Side-chain swaps in a nanobody against Doc toxin

The target is Doc toxin, the death on curing protein, from Gammaproteobacteria. The site combines a strand near its N-terminus with the faces of two neighbouring helices. All structures and binding effects described here are computed predictions, and however reasonable they look, none has been measured.

Target sequence: MPDYQVSWLPDAVKDVARLREFIKKDNPIAAKKAGQRILSAVNILIKNSEAGTPSPDEDCELFRDLYAPFGQGGYTIRYRIKQHTVVITRVWHSREERT

Starting nanobody: DVQLVESGGGLVQAGGSLRLSCAASGFISNDVYQYWGRQAPGKGREWVSGIIVQIGVTAYASSVKGRFTISRDNAKNTLYLQMNNLKPEDTALYYCAKQVENGGTIYDYWGQGTQVTVSS

Computed backbone of the complex, before any changes:
Amino acid sequence: MPDYQVSWLPDAVKDVARLREFIKKDNPIAAKKAGQRILSAVNILIKNSEAGTPSPDEDCELFRDLYAPFGQGGYTIRYRIKQHTVVITRVWHSREERT
Amino acid sequence: DVQLVESGGGLVQAGGSLRLSCAASGFISNDVYQYWGRQAPGKGREWVSGIIVQIGVTAYASSVKGRFTISRDNAKNTLYLQMNNLKPEDTALYYCAKQVENGGTIYDYWGQGTQVTVSS
Repeated sequence: MPDYQVSWLPDAVKDVARLREFIKKDNPIAAKKAGQRILSAVNILIKNSEAGTPSPDEDCELFRDLYAPFGQGGYTIRYRIKQHTVVITRVWHSREERT
Repeated sequence: DVQLVESGGGLVQAGGSLRLSCAASGFISNDVYQYWGRQAPGKGREWVSGIIVQIGVTAYASSVKGRFTISRDNAKNTLYLQMNNLKPEDTALYYCAKQVENGGTIYDYWGQGTQVTVSS
């Protein structure tokens, strides 16, 4: 029996799409690798659901941030745990404004 | 209601290949995320490979990268895992999981799994 399952909110999928499209204009190979890095990092949460740290700019009792290094920066993956599901809510690049 | 049935497992010698299938039946709406996991005896669950359907992003656990390939057949609503160069440490119960969206609500499903046993 699994400890946790991973689920994606529509906004988080849109975030990944946005991040890939931004890179793809100049470097399609890097865009593909960025998507792969984000997805791989998210799925470690199946066994390690508390691997992220409490979110500093949201309700820290509900949300956690997982940092995935990539290149000279990385991605912040925001998630929450609901029952036995890790729900991915947002993804940002480390240098972008979070909206 | 969606049901997931895995198949294609079995006993195989090290170095061999298997192709797992995950057939989905029932009402199909927006597929969001699909993945394969596995559980070896006495160990916790390990994520193996996943695909975010709408944007085509795939990824693999480091232990299987280069050996396993995830794919889909949209017409058959079937998820596949091609497993090559199998090793004894790949021995596990392999299960598929599927996330779908219907009417703004996210639903998560998983199957019962199919056993893969790799002998040396």

Numbering runs sequentially along each chain, not by an antibody scheme, and every swap is in the nanobody. At the start, its CDR1 tyrosines Y33 and Y35 span the strand and one helix, CDR2 lies against the helices, and CDR3 follows the strand. Framework residues R45, W47 and W110 also reach the target. Each trial is compared with the parent, the best design up to that point.

Trial 1 makes I55V in CDR2, and the modelled interface deteriorates. Isoleucine rests against target V13 and V16, whereas valine meets A17 instead, keeping the backbone hydrogen bond to target R20. Distant contacts with target P2 and Q5 are also lost. Valine may be too short to cover the same hydrophobic patch.

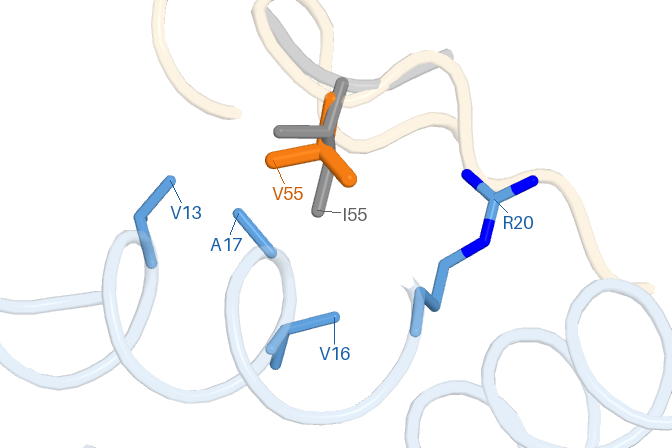
I55V beside target V13, V16, A17 and R20, with the old side chain gray, the new one orange and target residues blue. Throughout, dashed lines are the polar contacts of just the one model drawn; some don't hold up in repeat predictions, and the text doesn't count them.

Trial 2, I55F, scores far below the parent. The model can no longer place the nanobody reliably, so there are no new contacts to read. A rigid ring probably fits against target V13 and V16 less well than isoleucine does.

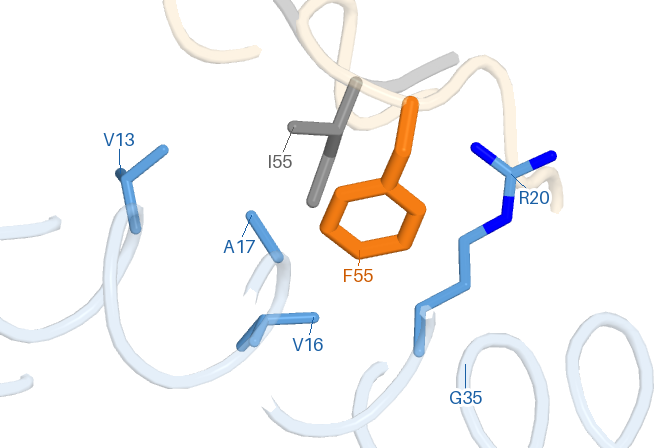
I55F with target V13, V16, A17, R20 and G35.

In trial 3, Y35F+I106L, the predicted effect is strongly negative. In the parent, Y35 lies against target Q5 and I46, while I106 in CDR3 only grazes target S7 and W8. The variant has no dependable binding mode, and the missing hydroxyl cannot be separated from the altered branching as the cause.

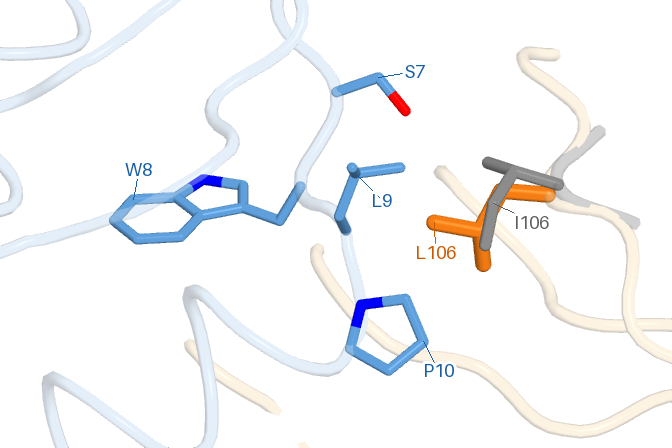
I106L overlaid on the parent's pose, near target S7, W8, L9 and P10.

With Y33Q in trial 4, the modelled interface deteriorates sharply. The tyrosine sits among target V6, W8 and L39 and hydrogen-bonds to N43. Glutamine can form hydrogen bonds but offers no aromatic face to that hydrophobic cluster, which may be why the docking becomes uncertain.

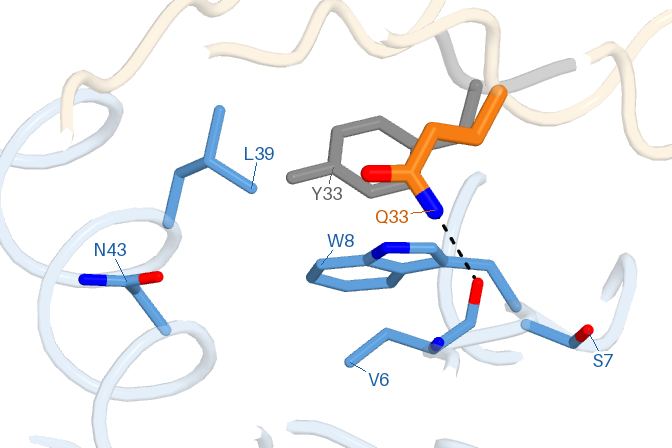
Y33Q among target V6, S7, W8, L39 and N43.

Trial 5 combines I55L+V57I and scores far below the parent. These CDR2 positions cover adjoining helices, I55 at target V13 and V16, and V57 at target R20, G35 and L39. Both remain aliphatic, yet no trustworthy complex emerges, suggesting that shape matters at one or both.

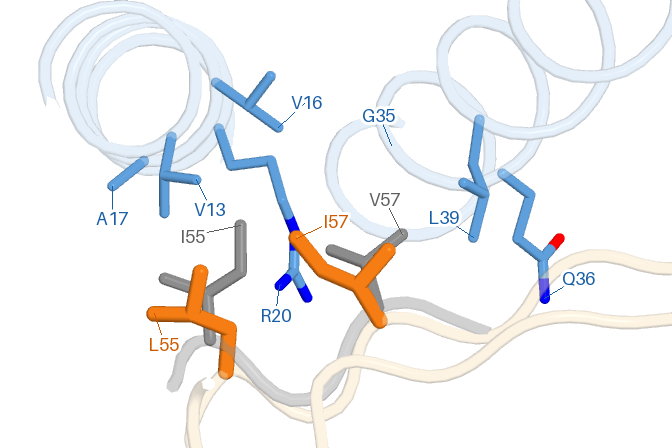
I55L+V57I superimposed on the parent's pose, with target V13, V16, R20, G35 and L39.

Trial 6 brings N30G+V57L, and the modelled interface improves. Position 30 in CDR1 makes no lasting contact before or after. L57 keeps target G35 and L39 and exchanges R20 for Q36. Elsewhere, I55 loses target V13, A59 loses target S40 and D108 loses target Q5. Leucine may lie better along the helix, or glycine may ease the CDR1 backbone, but neither is tested alone. Both swaps pass into the new parent.

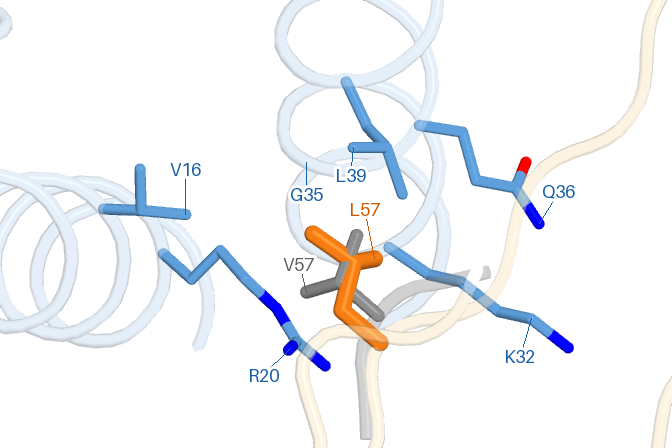
V57L with target R20, G35, Q36 and L39.

Trial 7, I55V+D108P, has a large negative predicted effect. In this parent, I55 contacts target V16 and R20, and D108 in CDR3 hydrogen-bonds to target S7. The variant's placement is unresolved. Valine was already unfavorable in the starting design, and proline removes a hydrogen-bonding group, so both could contribute.

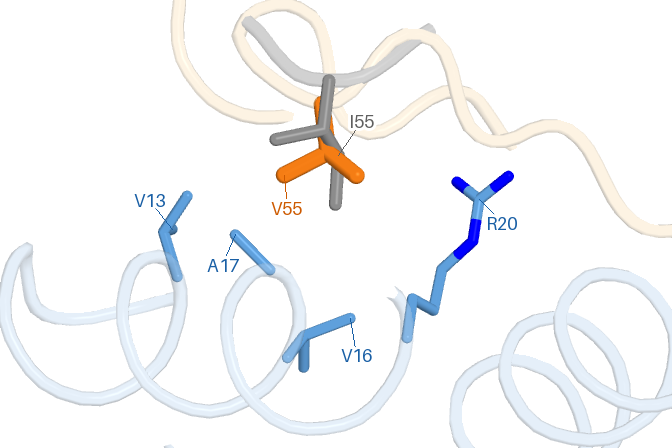
I55V near target V13, V16, A17 and R20.

V32L, in trial 8, scores below the parent. This CDR1 valine brushes target W8 and V13, while leucine only brushes W8, and I55 picks up target A17. The added bulk finds no firm packing of its own, though the contacts do not clearly explain the decline.

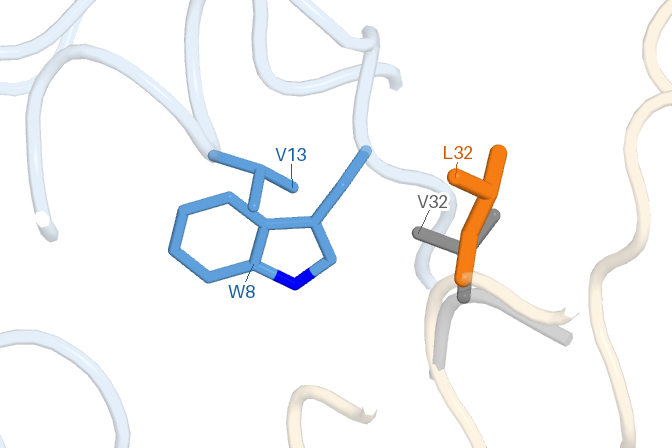
V32L beside target W8 and V13.

Trial 9 makes Q99N in CDR3, and the predicted effect is positive. Glutamine lies against target S7 and W8 and hydrogen-bonds to the W8 backbone. Asparagine gives up the W8 packing but keeps the rest and adds a hydrogen bond to S7. Around it, V32 settles against target W8, Y35 bonds to the backbone of target V6, and E101 reaches target P10. The shorter amide plausibly lets the nanobody sit closer along the strand. Q99N joins the parent.

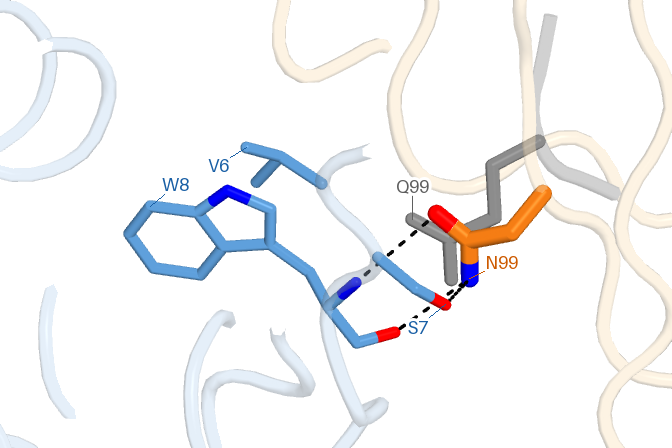
Q99N alongside target V6, S7 and W8.

In trial 10, Y33F+A59V, the modelled interface deteriorates badly. Phenylalanine keeps the ring but lacks the hydroxyl for bonding to target N43, and valine adds bulk where A59 in CDR2 meets target Q36 and L39. No reliable arrangement is found, and either swap could be responsible.

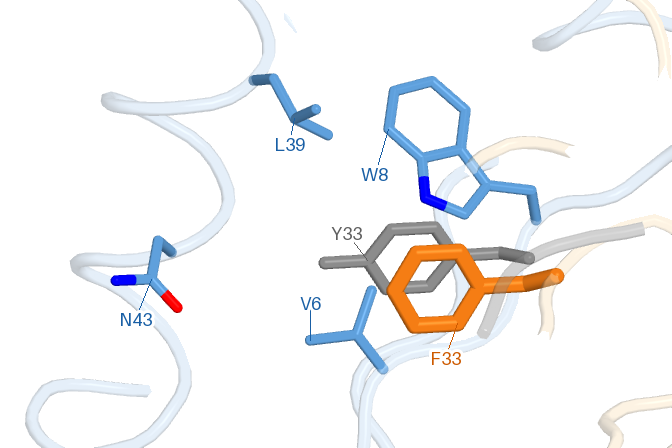
Y33F with target V6, W8, L39 and N43.

Trial 11 repeats V32L on the current parent and scores about level with it. Leucine trades valine's contact with target W8 for P10 and V13, and I106 also reaches target P10. The same swap was unfavorable before Q99N, so its effect appears to depend on how the neighbouring loop sits. The parent keeps valine.

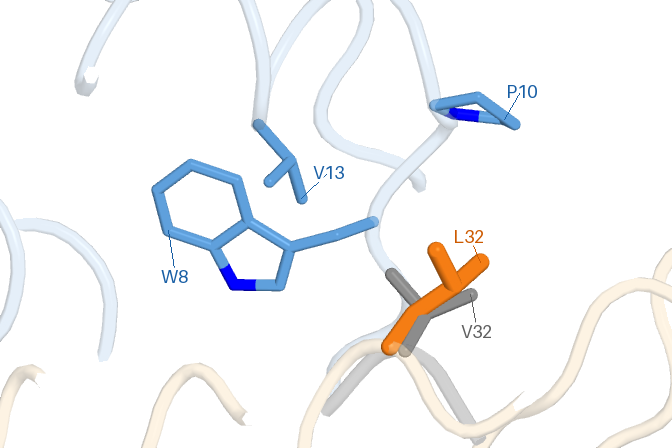
V32L near target W8, P10 and V13.

For trial 12, Y35R+Y109R, the predicted effect is strongly negative. Y35 now contacts target V6 and I46 and bonds to the V6 backbone, while Y109 in CDR3 merely skims target Q5. The variant cannot be docked with confidence. A charge in the hydrophobic setting of Y35 is a plausible cause, but the pair does not isolate it.

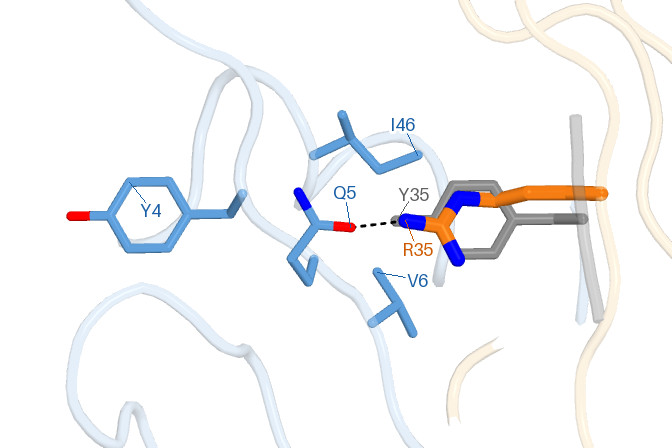
Y35R with target Y4, Q5, V6 and I46.

Trial 13, I55Y+T58S, scores far below the parent. Tyrosine touches target V13 and A17 in place of V16, and position 58 stays at the fringe of target Q36 and L39. New contacts join R45 to target D3, L57 to target R20 and D108 to target T85. However, L57 leaves target L39, and Y35 loses both target I46 and its bond to the V6 backbone. The pattern suggests a shift that sacrifices central contacts for peripheral ones.

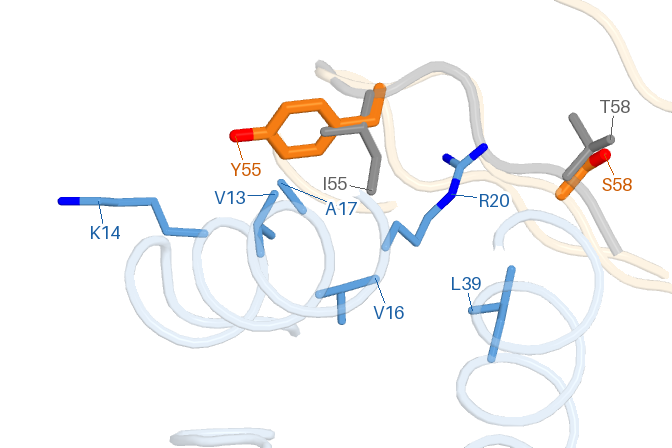
I55Y+T58S with target V13, V16, A17, R20 and L39.

The swaps in trial 14 are V32N+A59V, and the modelled interface deteriorates severely. Asparagine puts a polar group where V32 leans on target W8, and valine again enlarges the side chain facing target Q36 and L39. With the nanobody's position uncertain, their shares of the loss are unknown.

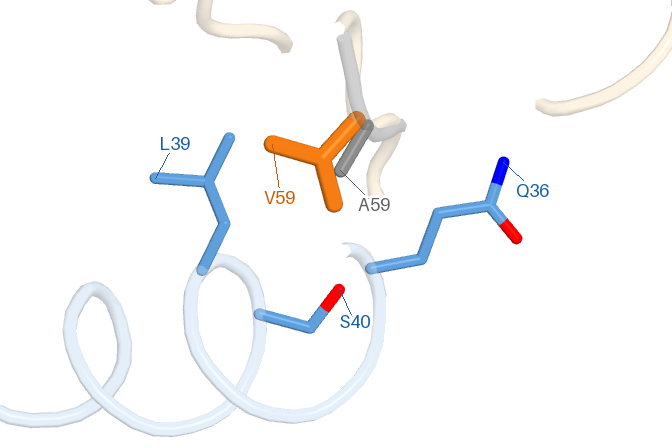
A59V laid over the parent's pose, beside target Q36, L39 and S40.

Trial 15 takes D108P alone, and the predicted effect is heavily negative. Aspartate hydrogen-bonds to target S7, which proline's side chain cannot do, and the ring may also distort the base of CDR3. In this parent, the proline is enough to leave the complex ill-defined without any change at position 55.

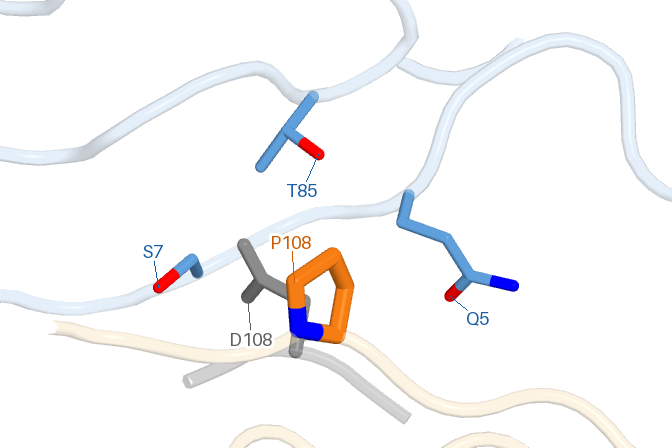
D108P near target Q5, S7 and T85.

Y33R, in trial 16, scores far below the parent. No convincing pose replaces the one in which tyrosine contacts target V6, W8, L39 and N43. As with glutamine, a flexible side chain with a polar tip seems a poor substitute for a ring on this largely hydrophobic surface.

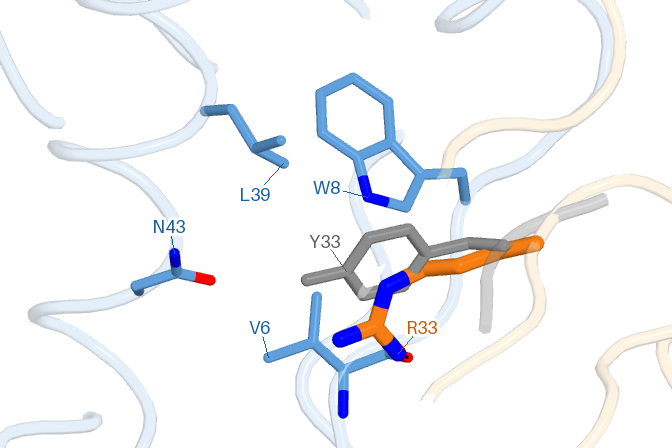
Y33R among target V6, W8, L39 and N43.

Trial 17 pairs N99S+D108N, and the modelled interface deteriorates greatly. Serine still touches target S7 but lacks asparagine's hydrogen bonds to S7 and the W8 backbone. N108 turns from target S7 to lie against Q5 and bond to T85. Y35 loses its bond to target V6 and E101 leaves target P10, although R45 gains target K47 and I55 regains target V13. Together, these mild swaps appear to undo the polar network along the strand.

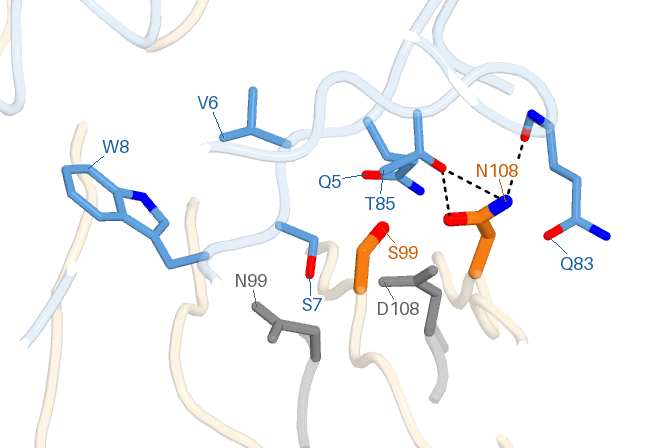
N99S+D108N with target Q5, V6, S7, W8 and T85.

In trial 18, N99Y has a large negative predicted effect. A bulky ring replaces the small amide bonded to target S7 and the W8 backbone, and the model finds no secure placement. There is probably too little room for tyrosine so close to the strand.

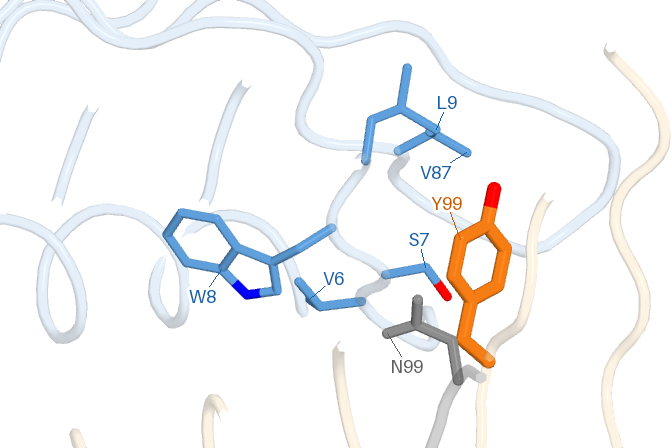
N99Y beside target V6, S7, W8, L9 and V87.

Trial 19, A59L, scores far below the parent. Alanine's methyl lies against target Q36 and L39, and with leucine there the binding geometry is undetermined. Crowding against the helix is the likely reason, which would also fit both pairs containing A59V.

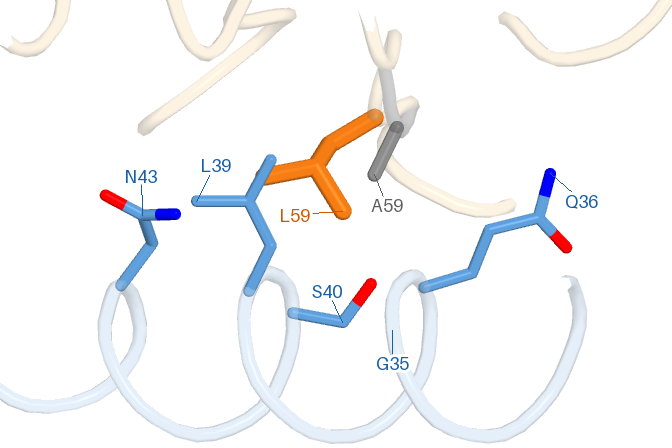
A59L overlaid on the parent's pose, with target Q36, L39, S40 and N43.

The best design is the one from trial 9, carrying N30G+V57L+Q99N. It scores far above the starting nanobody, and its interface is predicted with confidence.

Final nanobody: DVQLVESGGGLVQAGGSLRLSCAASGFISGDVYQYWGRQAPGKGREWVSGIIVQIGLTAYASSVKGRFTISRDNAKNTLYLQMNNLKPEDTALYYCAKNVENGGTIYDYWGQGTQVTVSS

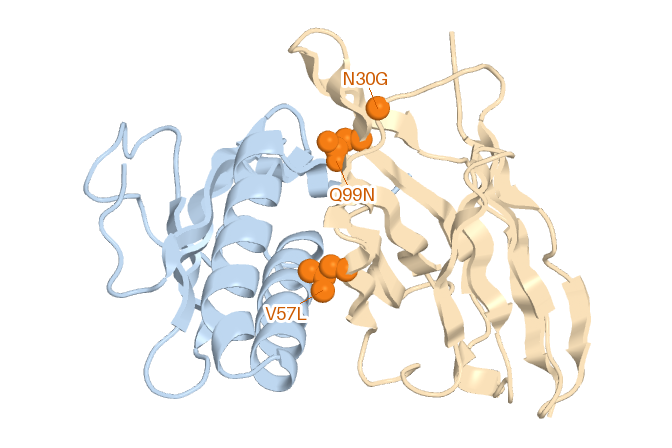
The whole final complex, with the target pale blue, the nanobody pale orange and the side chains that differ from the start as orange spheres.

The predictions favor a hydrophobic centre with hydrogen bonds along its edge. At the centre they favor tyrosine at nanobody position 33, covering target V6, W8 and L39 while bonding to N43. Y35 links target I46 to the V6 backbone, although it is only ever swapped in pairs. W47 and I52 add packing, and R45 forms a salt bridge with target D3, but these positions are untested.

Against the helices, the preference is for closely sized aliphatic side chains on the nanobody: isoleucine at 55, alanine at 59, and leucine at 57, the last supported only in company with glycine at 30. Along the strand it is for short polar groups, with asparagine at 99 bonding to target S7 and the W8 backbone, and aspartate at 108 also engaging that serine. Leucine offers no gain over valine at nanobody position 32. The changes to avoid, by these predictions, are flexible polar or charged residues at 33, valine or an aromatic ring at 55, extra bulk at 59, a large ring at 99 and proline at 108.